User: The target is a DUF4423 domain-containing protein from Fibrobacterota, possibly just one domain of it, and the binder is a 70-residue miniprotein.

Target: MPNIFEYQNFRTYLKDYYSEQKEQKKYFSYRYFSEKAGVHTPSFLFYIIEGKRNLTKSSIVKISQAIGHSREEADYFENLVFFNQADTINEKTHYYSRLIEVRKPIDVQNIDADRYEYYSKWYHSVIREVVTFLDFQEDFARLGAFLVPSISAKEAKDSIRLLERLGFIEHDEKGLYHQTSNLLMSRPTPVSAFEIERFQIEMLKMAMKAYDDVPIVGRMSTSTTFSVSLKTFDLFKLRLREMQRDIMEIARVDDSQEQAFQIVVNLFPVSHNRNENN

Starting binder: MIRLETTNIEAFLEAVEYFSNDEDASIEVFTKDGKYIINLFVEEDYEELYLEFLKEYASEFEGMTAKIVR

Predicted structure:
Amino acid sequence: MPNIFEYQNFRTYLKDYYSEQKEQKKYFSYRYFSEKAGVHTPSFLFYIIEGKRNLTKSSIVKISQAIGHSREEADYFENLVFFNQADTINEKTHYYSRLIEVRKPIDVQNIDADRYEYYSKWYHSVIREVVTFLDFQEDFARLGAFLVPSISAKEAKDSIRLLERLGFIEHDEKGLYHQTSNLLMSRPTPVSAFEIERFQIEMLKMAMKAYDDVPIVGRMSTSTTFSVSLKTFDLFKLRLREMQRDIMEIARVDDSQEQAFQIVVNLFPVSHNRNENN
Amino acid sequence: MIRLETTNIEAFLEAVEYFSNDEDASIEVFTKDGKYIINLFVEEDYEELYLEFLKEYASEFEGMTAKIVR
């Protein structure tokens, strides 16, 4: 039986469960699974797995019982379904936080919770950069005031502790910090697309605040409206990734760092496709 | 619409009973060219997906086939 605690999509979990059962048992089918779950509409479970219908709370319970979930597995499954089916960022955040809580007994090093916190605030990545060129001498108020916008001494201190727990920074016996090569993406549980999306939203908010907090000579703000084919749109995505790579290579070899910067890149349609019949 | 065909009357009768209870499809049944026919009507956007489901159902019966008919 698939390990539900490793899933972030309940439909993928159900599909893997179905496939595994069908391989092990010649009689296993959508008809058999539906009857076992007390679901009598022939296409219902197939449509659920393929993303065309949503589960209700009562159907969640029936499916969990038919699968034979433990109490902990059923709790995770229910919150996973609600997370995947949620329509708003606030609802998604609520249920995703519940998934992190349910995983705490198996997240021995608190990695999932610390990763979630890292992506939940803009300043963690900024402090990770700043400590490589600013010797704040354990003066967390000075560190917090160095950021734009400023943060509290408590927020700065908590961020340093988080970054150390994640293994992203360490300090020597003189108290000087440096970055490590540690990456979140090499963890047993990969970074969630949801966590990354929330982080990008936070960076958009910071880009908006820069108009209030940063003089025009200290920032670059541009926008361009254009029309292209979908093929050319794909080319532009590639070119923007290449641009980011080139900038990061130049930054990597700069050993005279004075200030931390944030680039936020967004490319999105602002019209419908003229070939769609809506 | 999607068409199930079979020459096996018992497979046909079983499928009629089963799909008559499908809230997501309407059916009509008849005979044509020596075959028992079930036509299934679903939302247009879902026809390809429902065909996949029906092909798996039909694979449980020897000689039953499913296809989209325009």

Where does it sit?

Model: The site includes the target's helical residues Y30, R31, S43, F46 and Y47, along with loop residues P42, K52 and R53. The binder meets it with two helices and a loop. Nothing here has been made or tested; structures and binding outcomes alike are computed.

User: Each trial mutates the best design so far, and only improvements carry forward. Up, down or flat: binding after L49R/F53L?

Model: Down, by prediction. In the binder's second helix, L49 rests against target F46, Y47, E50 and K52, and F53 against target Y30, P42, S43 and F46. The variant cannot be placed reliably. Adding a charge and removing a ring could each disrupt this largely aromatic patch.

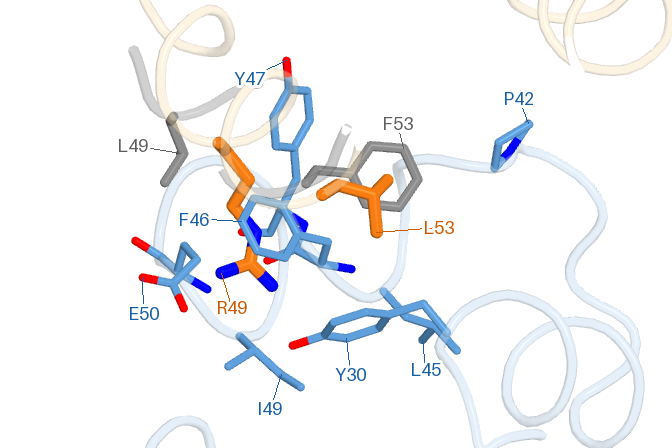
L49R/F53L overlaid on the earlier pose near target Y30, F46 and Y47, with old side chains gray, new ones orange and target residues blue. Only one of the repeated predictions is pictured each time, with dashes for its possible hydrogen bonds; the text goes by what most predictions agree on, which may be fewer bonds.

User: Is D22P/E56D likely to hurt the interaction?

Model: Yes, it is predicted to. Binder loop residue D22 hydrogen-bonds to target S43, while E56, in the second helix, hydrogen-bonds to target Y18 and pairs with target K22. No dependable pose emerges. Proline lacks the carboxylate and constrains the loop, and aspartate may be too short at 56.

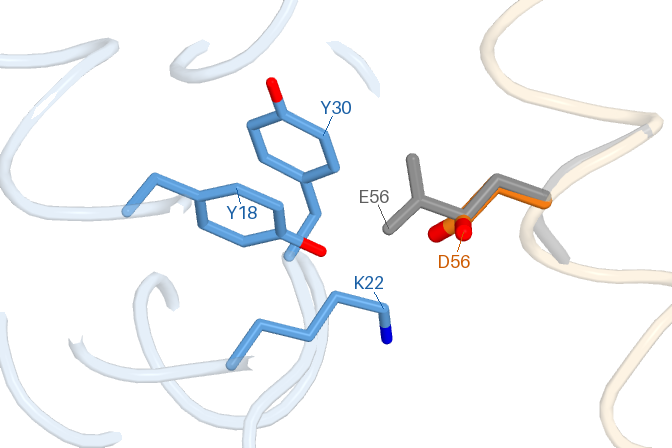
E56D overlaid on the earlier pose beside target Y18, K22 and Y30.

User: If F53L alone were built, would it beat the best design so far?

Model: Probably not; its predicted binding falls short. This one mutation is enough to leave the pose uncertain. Leucine is still hydrophobic, so the space among target Y30, P42 and F46 seems to need phenylalanine's size and flat shape too.

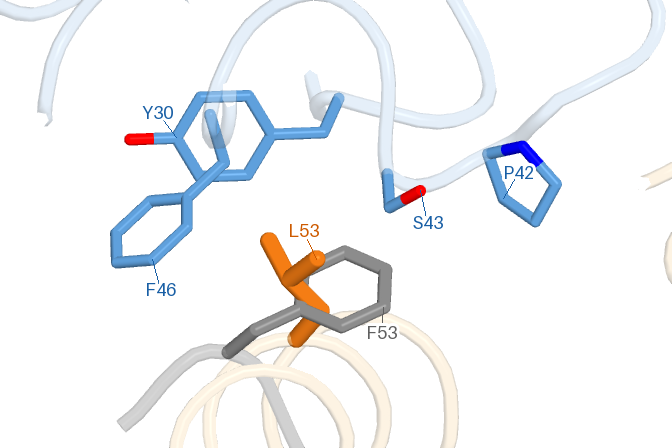
F53L among target Y30, P42, S43 and F46.

User: Which way does binding go with E23N/F53S?

Model: Down, in the prediction, with no clear placement. Binder loop residue E23 only grazes target T41. Losing the F53 ring is the likelier cause, since small, polar serine would fill even less of that space than leucine.

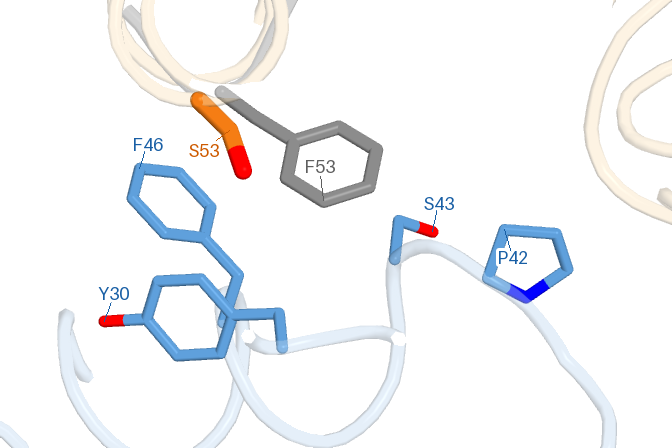
F53S overlaid on the earlier pose near target Y30, P42 and F46.

User: Would Y18W/Y57K harm binding?

Model: Yes, weaker binding is expected. Binder Y18, in the first helix, lies against target R31 and P42; binder Y57, in the second, just brushes R31. The variant's position is unresolved. Tryptophan may be too bulky, or lysine may repel the arginine.

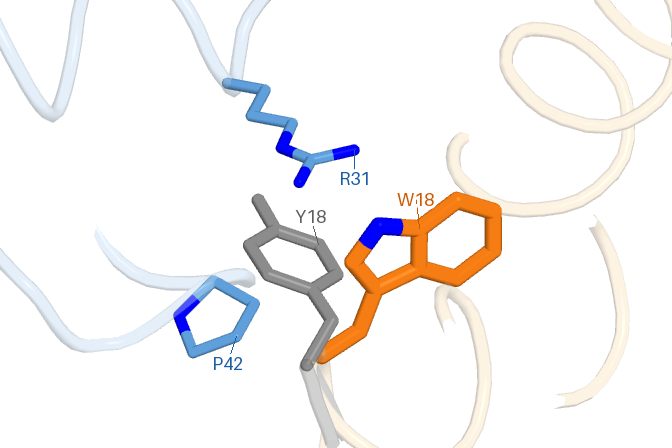
Y18W overlaid on the earlier pose beside target R31 and P42.

User: Would an L49F variant outdo the best design so far?

Model: Probably not; it is modelled as weaker and lacks a trustworthy pose. An extra ring beside target F46 and Y47 might seem attractive, but the space that binder L49 occupies apparently suits a compact, branched side chain better.

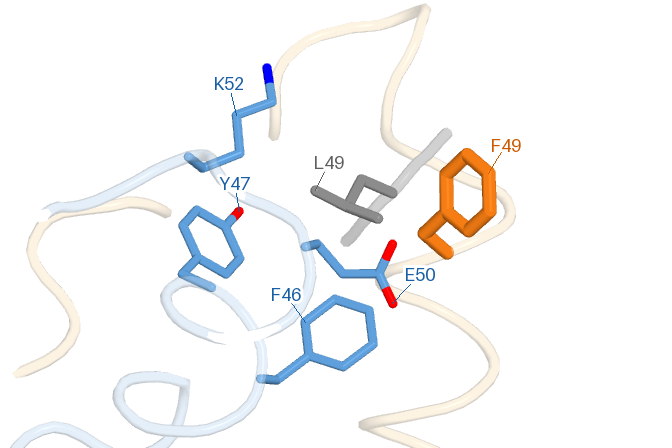
L49F beside target F46, Y47, E50 and K52.

User: Up, down or flat after N21K/Y57E?

Model: Up, by prediction, so both carry forward. Where tyrosine hardly reached the target, binder E57 packs against target S29 and Y30 and hydrogen-bonds to the backbone of Y30 and R31. A carboxylate suits backbone NH groups, making this the plausible gain, though it isn't isolated. In the first helix, binder N21 skimmed target H40, T41 and P42; K21 sits near the like-charged R31.

Elsewhere, binder E17 replaces E14 as the salt-bridge partner of target R31, and binder F19 leaves target P42. Binder E56 shifts its hydrogen bond from target Y18 to Y30 and pairs with target K15.

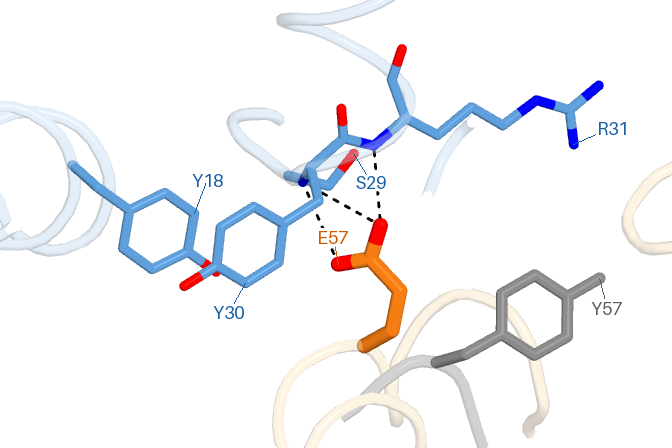
Y57E beside target S29, Y30 and R31.

User: Is E52V/E57R likely to damage the interaction?

Model: Yes, severely, the prediction says, and no convincing pose remains. Binder E52, in the second helix, has only a glancing contact with target F46. The charge reversal at 57 is more suspect: arginine cannot accept those backbone hydrogen bonds and would face target R31.

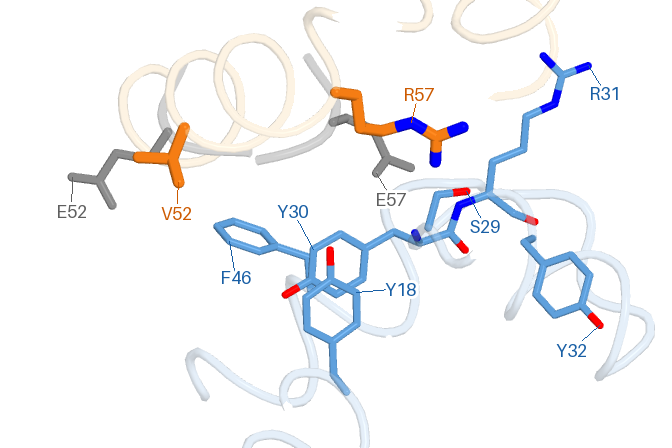
E52V/E57R overlaid on the earlier pose near target Y30, R31 and F46.

User: Suppose E17M/L49V were made. Would it come out ahead?

Model: Probably not; expected binding is lower and the placement uncertain. Methionine cannot keep binder E17's salt bridge to target R31, and valine reaches less far than leucine toward target F46 and Y47. Either could be responsible.

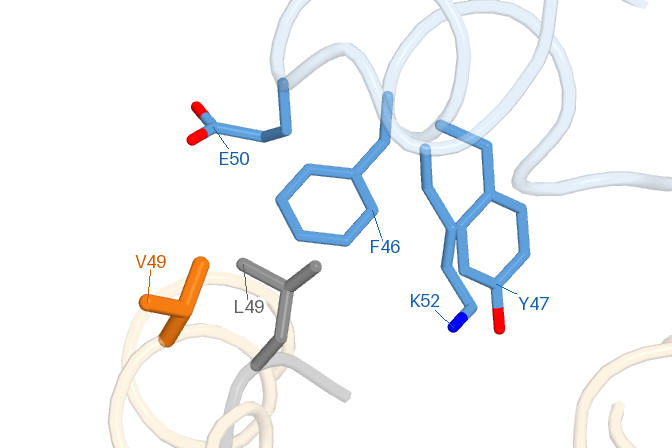
L49V near target F46, Y47, E50 and K52.

User: Does binding rise, fall or hold with D24N?

Model: It rises sharply in the prediction, and N24 joins the best design so far. In the binder's loop, D24 lies against target Y47 and forms a salt bridge with target R53. Asparagine keeps the Y47 contact and hydrogen-bonds to both target S43 and R53. Its amide can donate as well as accept, which may suit this spot better than a charge.

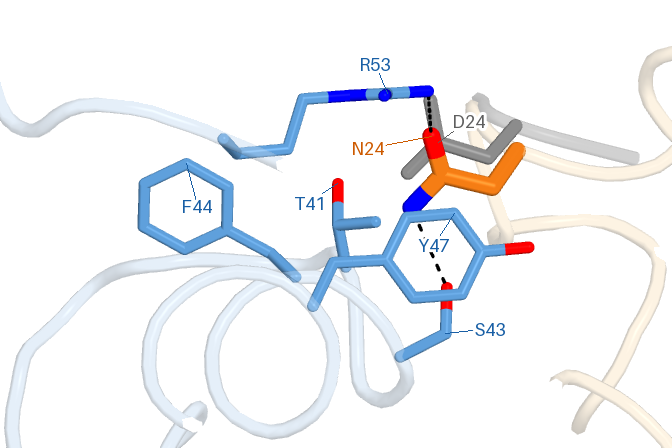
D24N near target S43, Y47 and R53.

User: Would E52D/E57D weaken the interaction?

Model: Yes, a large loss is predicted. Binder residue 52 still only skims target F46. Binder D57 keeps the backbone hydrogen bonds and the packing with target Y30, dropping just the target S29 contact. That hardly explains so large a fall, although aspartate generally favors helices less than glutamate does.

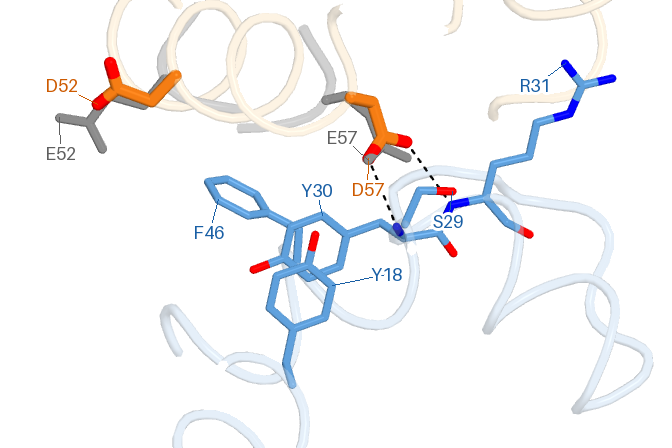
E52D/E57D near target S29, Y30, R31 and F46.

User: If built, would Y46K/F53Y beat the best design so far?

Model: Probably not; it is computed to fall far short, without a reliable pose. Binder Y46, in the second helix, leans on target Y47 and K52, so lysine would remove a ring and bring like charges together. Tyrosine at 53 adds a hydroxyl that may not fit the snug site.

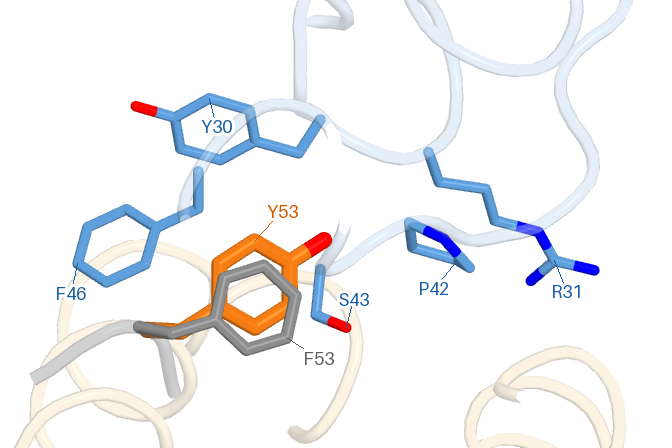
F53Y overlaid on the earlier pose near target Y30, P42 and F46.

User: Up, down or flat for L49E/E57T?

Model: Far down, as modelled, and the pose is in doubt. Glutamate at binder position 49 would put a charge against target F46 and Y47, close to the acidic target E50. Threonine at 57 probably cannot reach the target backbone as glutamate does.

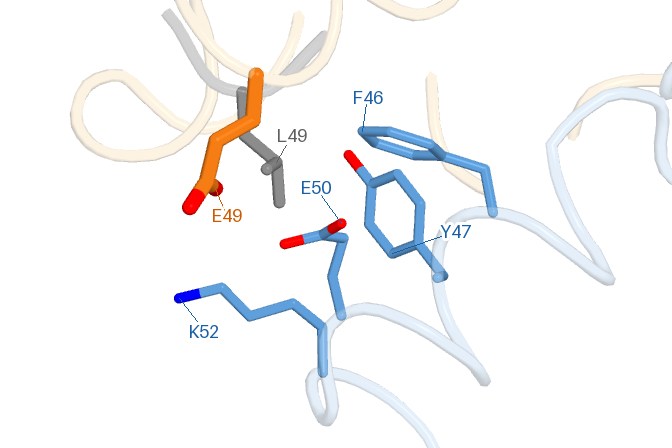
L49E beside target F46, Y47, E50 and K52.

User: Is E23Y/Y50F likely to hurt?

Model: Yes, predicted binding drops steeply, with no settled placement. Binder E23 at this stage hydrogen-bonds to target T41, which a bulky tyrosine might disrupt. Binder Y50, in the second helix, rests on target Y47. Phenylalanine keeps that ring, and the contacts show no role for the lost hydroxyl, so the cause is unclear.

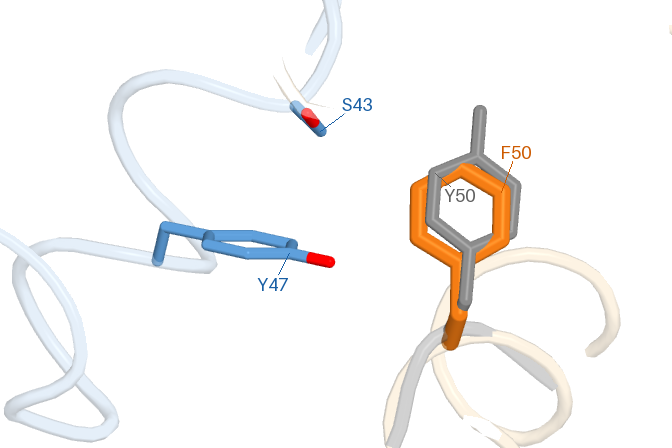
Y50F beside target S43 and Y47.

User: Would an L40F/E43V variant bind better than the best design so far?

Model: Most likely, yes, according to the prediction, and both are kept. Binder position 40, in the third strand, has no lasting target contact before or after. In a binder loop, V43 gives up E43's salt bridge to target R53.

Meanwhile, binder E14 regains its packing and salt bridge with target R31, and binder Y18 hydrogen-bonds to that residue's backbone. Binder E57 loses target S29, and binder E60 loses its salt bridge to R31. The benefit may be indirect, as the mutated residues' own contacts don't explain it.

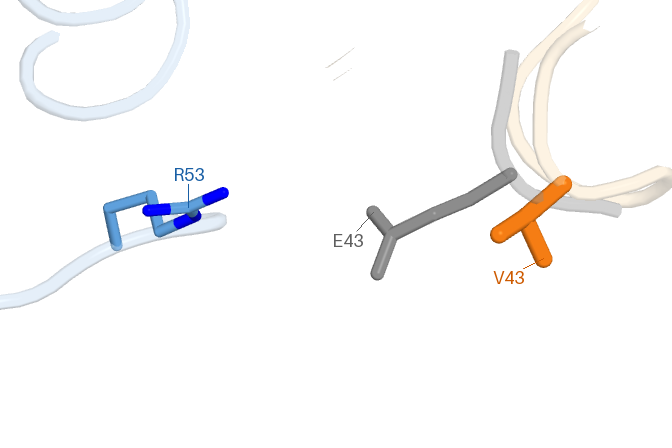
E43V near target R53.

User: Which way does binding move with Y18R/E23D?

Model: Sharply down, by prediction. Binder R18 still touches target R31, but now pits charge against like charge, and loses tyrosine's backbone hydrogen bond and its contact with target P42. Binder E14 also parts from R31, and binder Y50 from target S43. Binder D23 gains hydrogen bonds to target H40 and T41, and binder E52 packs against target F46, so the arginine looks the likelier problem.

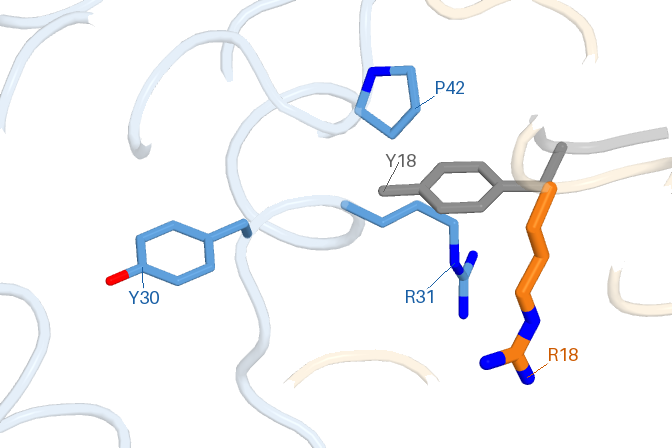
Y18R near target Y30, R31 and P42.

User: Would D22S/E23S impair the interaction?

Model: Yes, it is expected to be much weaker, and no credible pose is found. Binder D22 sits against target P42 and hydrogen-bonds to both the side chain and backbone of target S43, a grip that the shorter, neutral serine probably cannot reproduce. Binder E23 by now only grazes target T41.

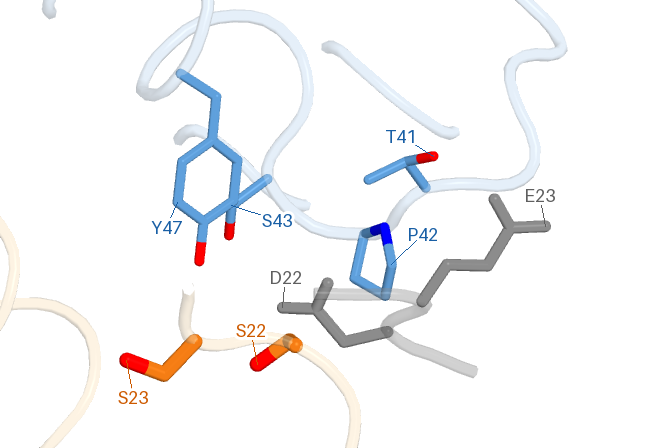
D22S/E23S near target T41, P42, S43 and Y47.

User: Which design is best overall?

Model: The one carrying N21K/D24N/L40F/E43V/Y57E. Its predicted binding is far better than the starting binder's, and its interface is modelled with confidence.

Its sequence: MIRLETTNIEAFLEAVEYFSKDENASIEVFTKDGKYIINFFVVEDYEELYLEFLKEEASEFEGMTAKIVR

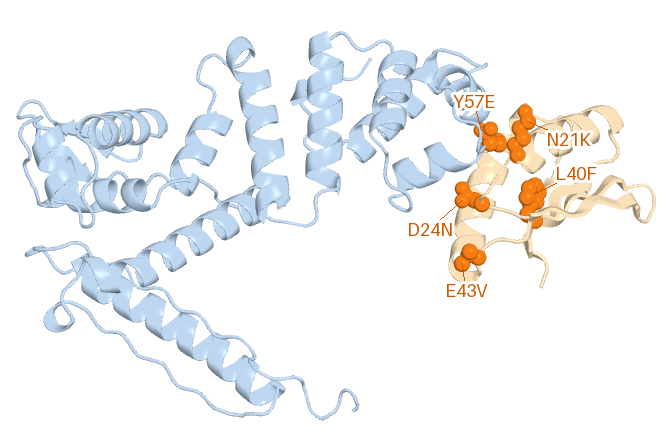
The final complex, with the target pale blue, the binder pale orange and side chains that differ from the start as orange spheres.

User: What does this target want from a binder?

Model: The predictions favor a closely fitted hydrophobic center on the binder's second helix: phenylalanine at 53 against target Y30, P42 and F46, and leucine at 49 against target F46 and Y47, with binder Y46 and Y50 alongside.

Around it, they favor well-placed hydrogen bonds. In the binder's loop, these come from asparagine at 24, reaching target S43 and R53, and aspartate at 22, holding target S43. Binder E56 meets target Y18, binder E57 meets the backbone of target Y30 and R31, and binder E14 and Y18 engage R31.

They disfavor resizing or charging binder positions 49 and 53, shortening the acids at 22, 56 and 57, and putting positive charges at 18, 46 or 57. Salt bridges are not automatically gains, since two improvements each give one up at target R53. The firmest evidence concerns binder positions 24, 49 and 53, where single mutations isolate the effect; the rest is inferred from pairs.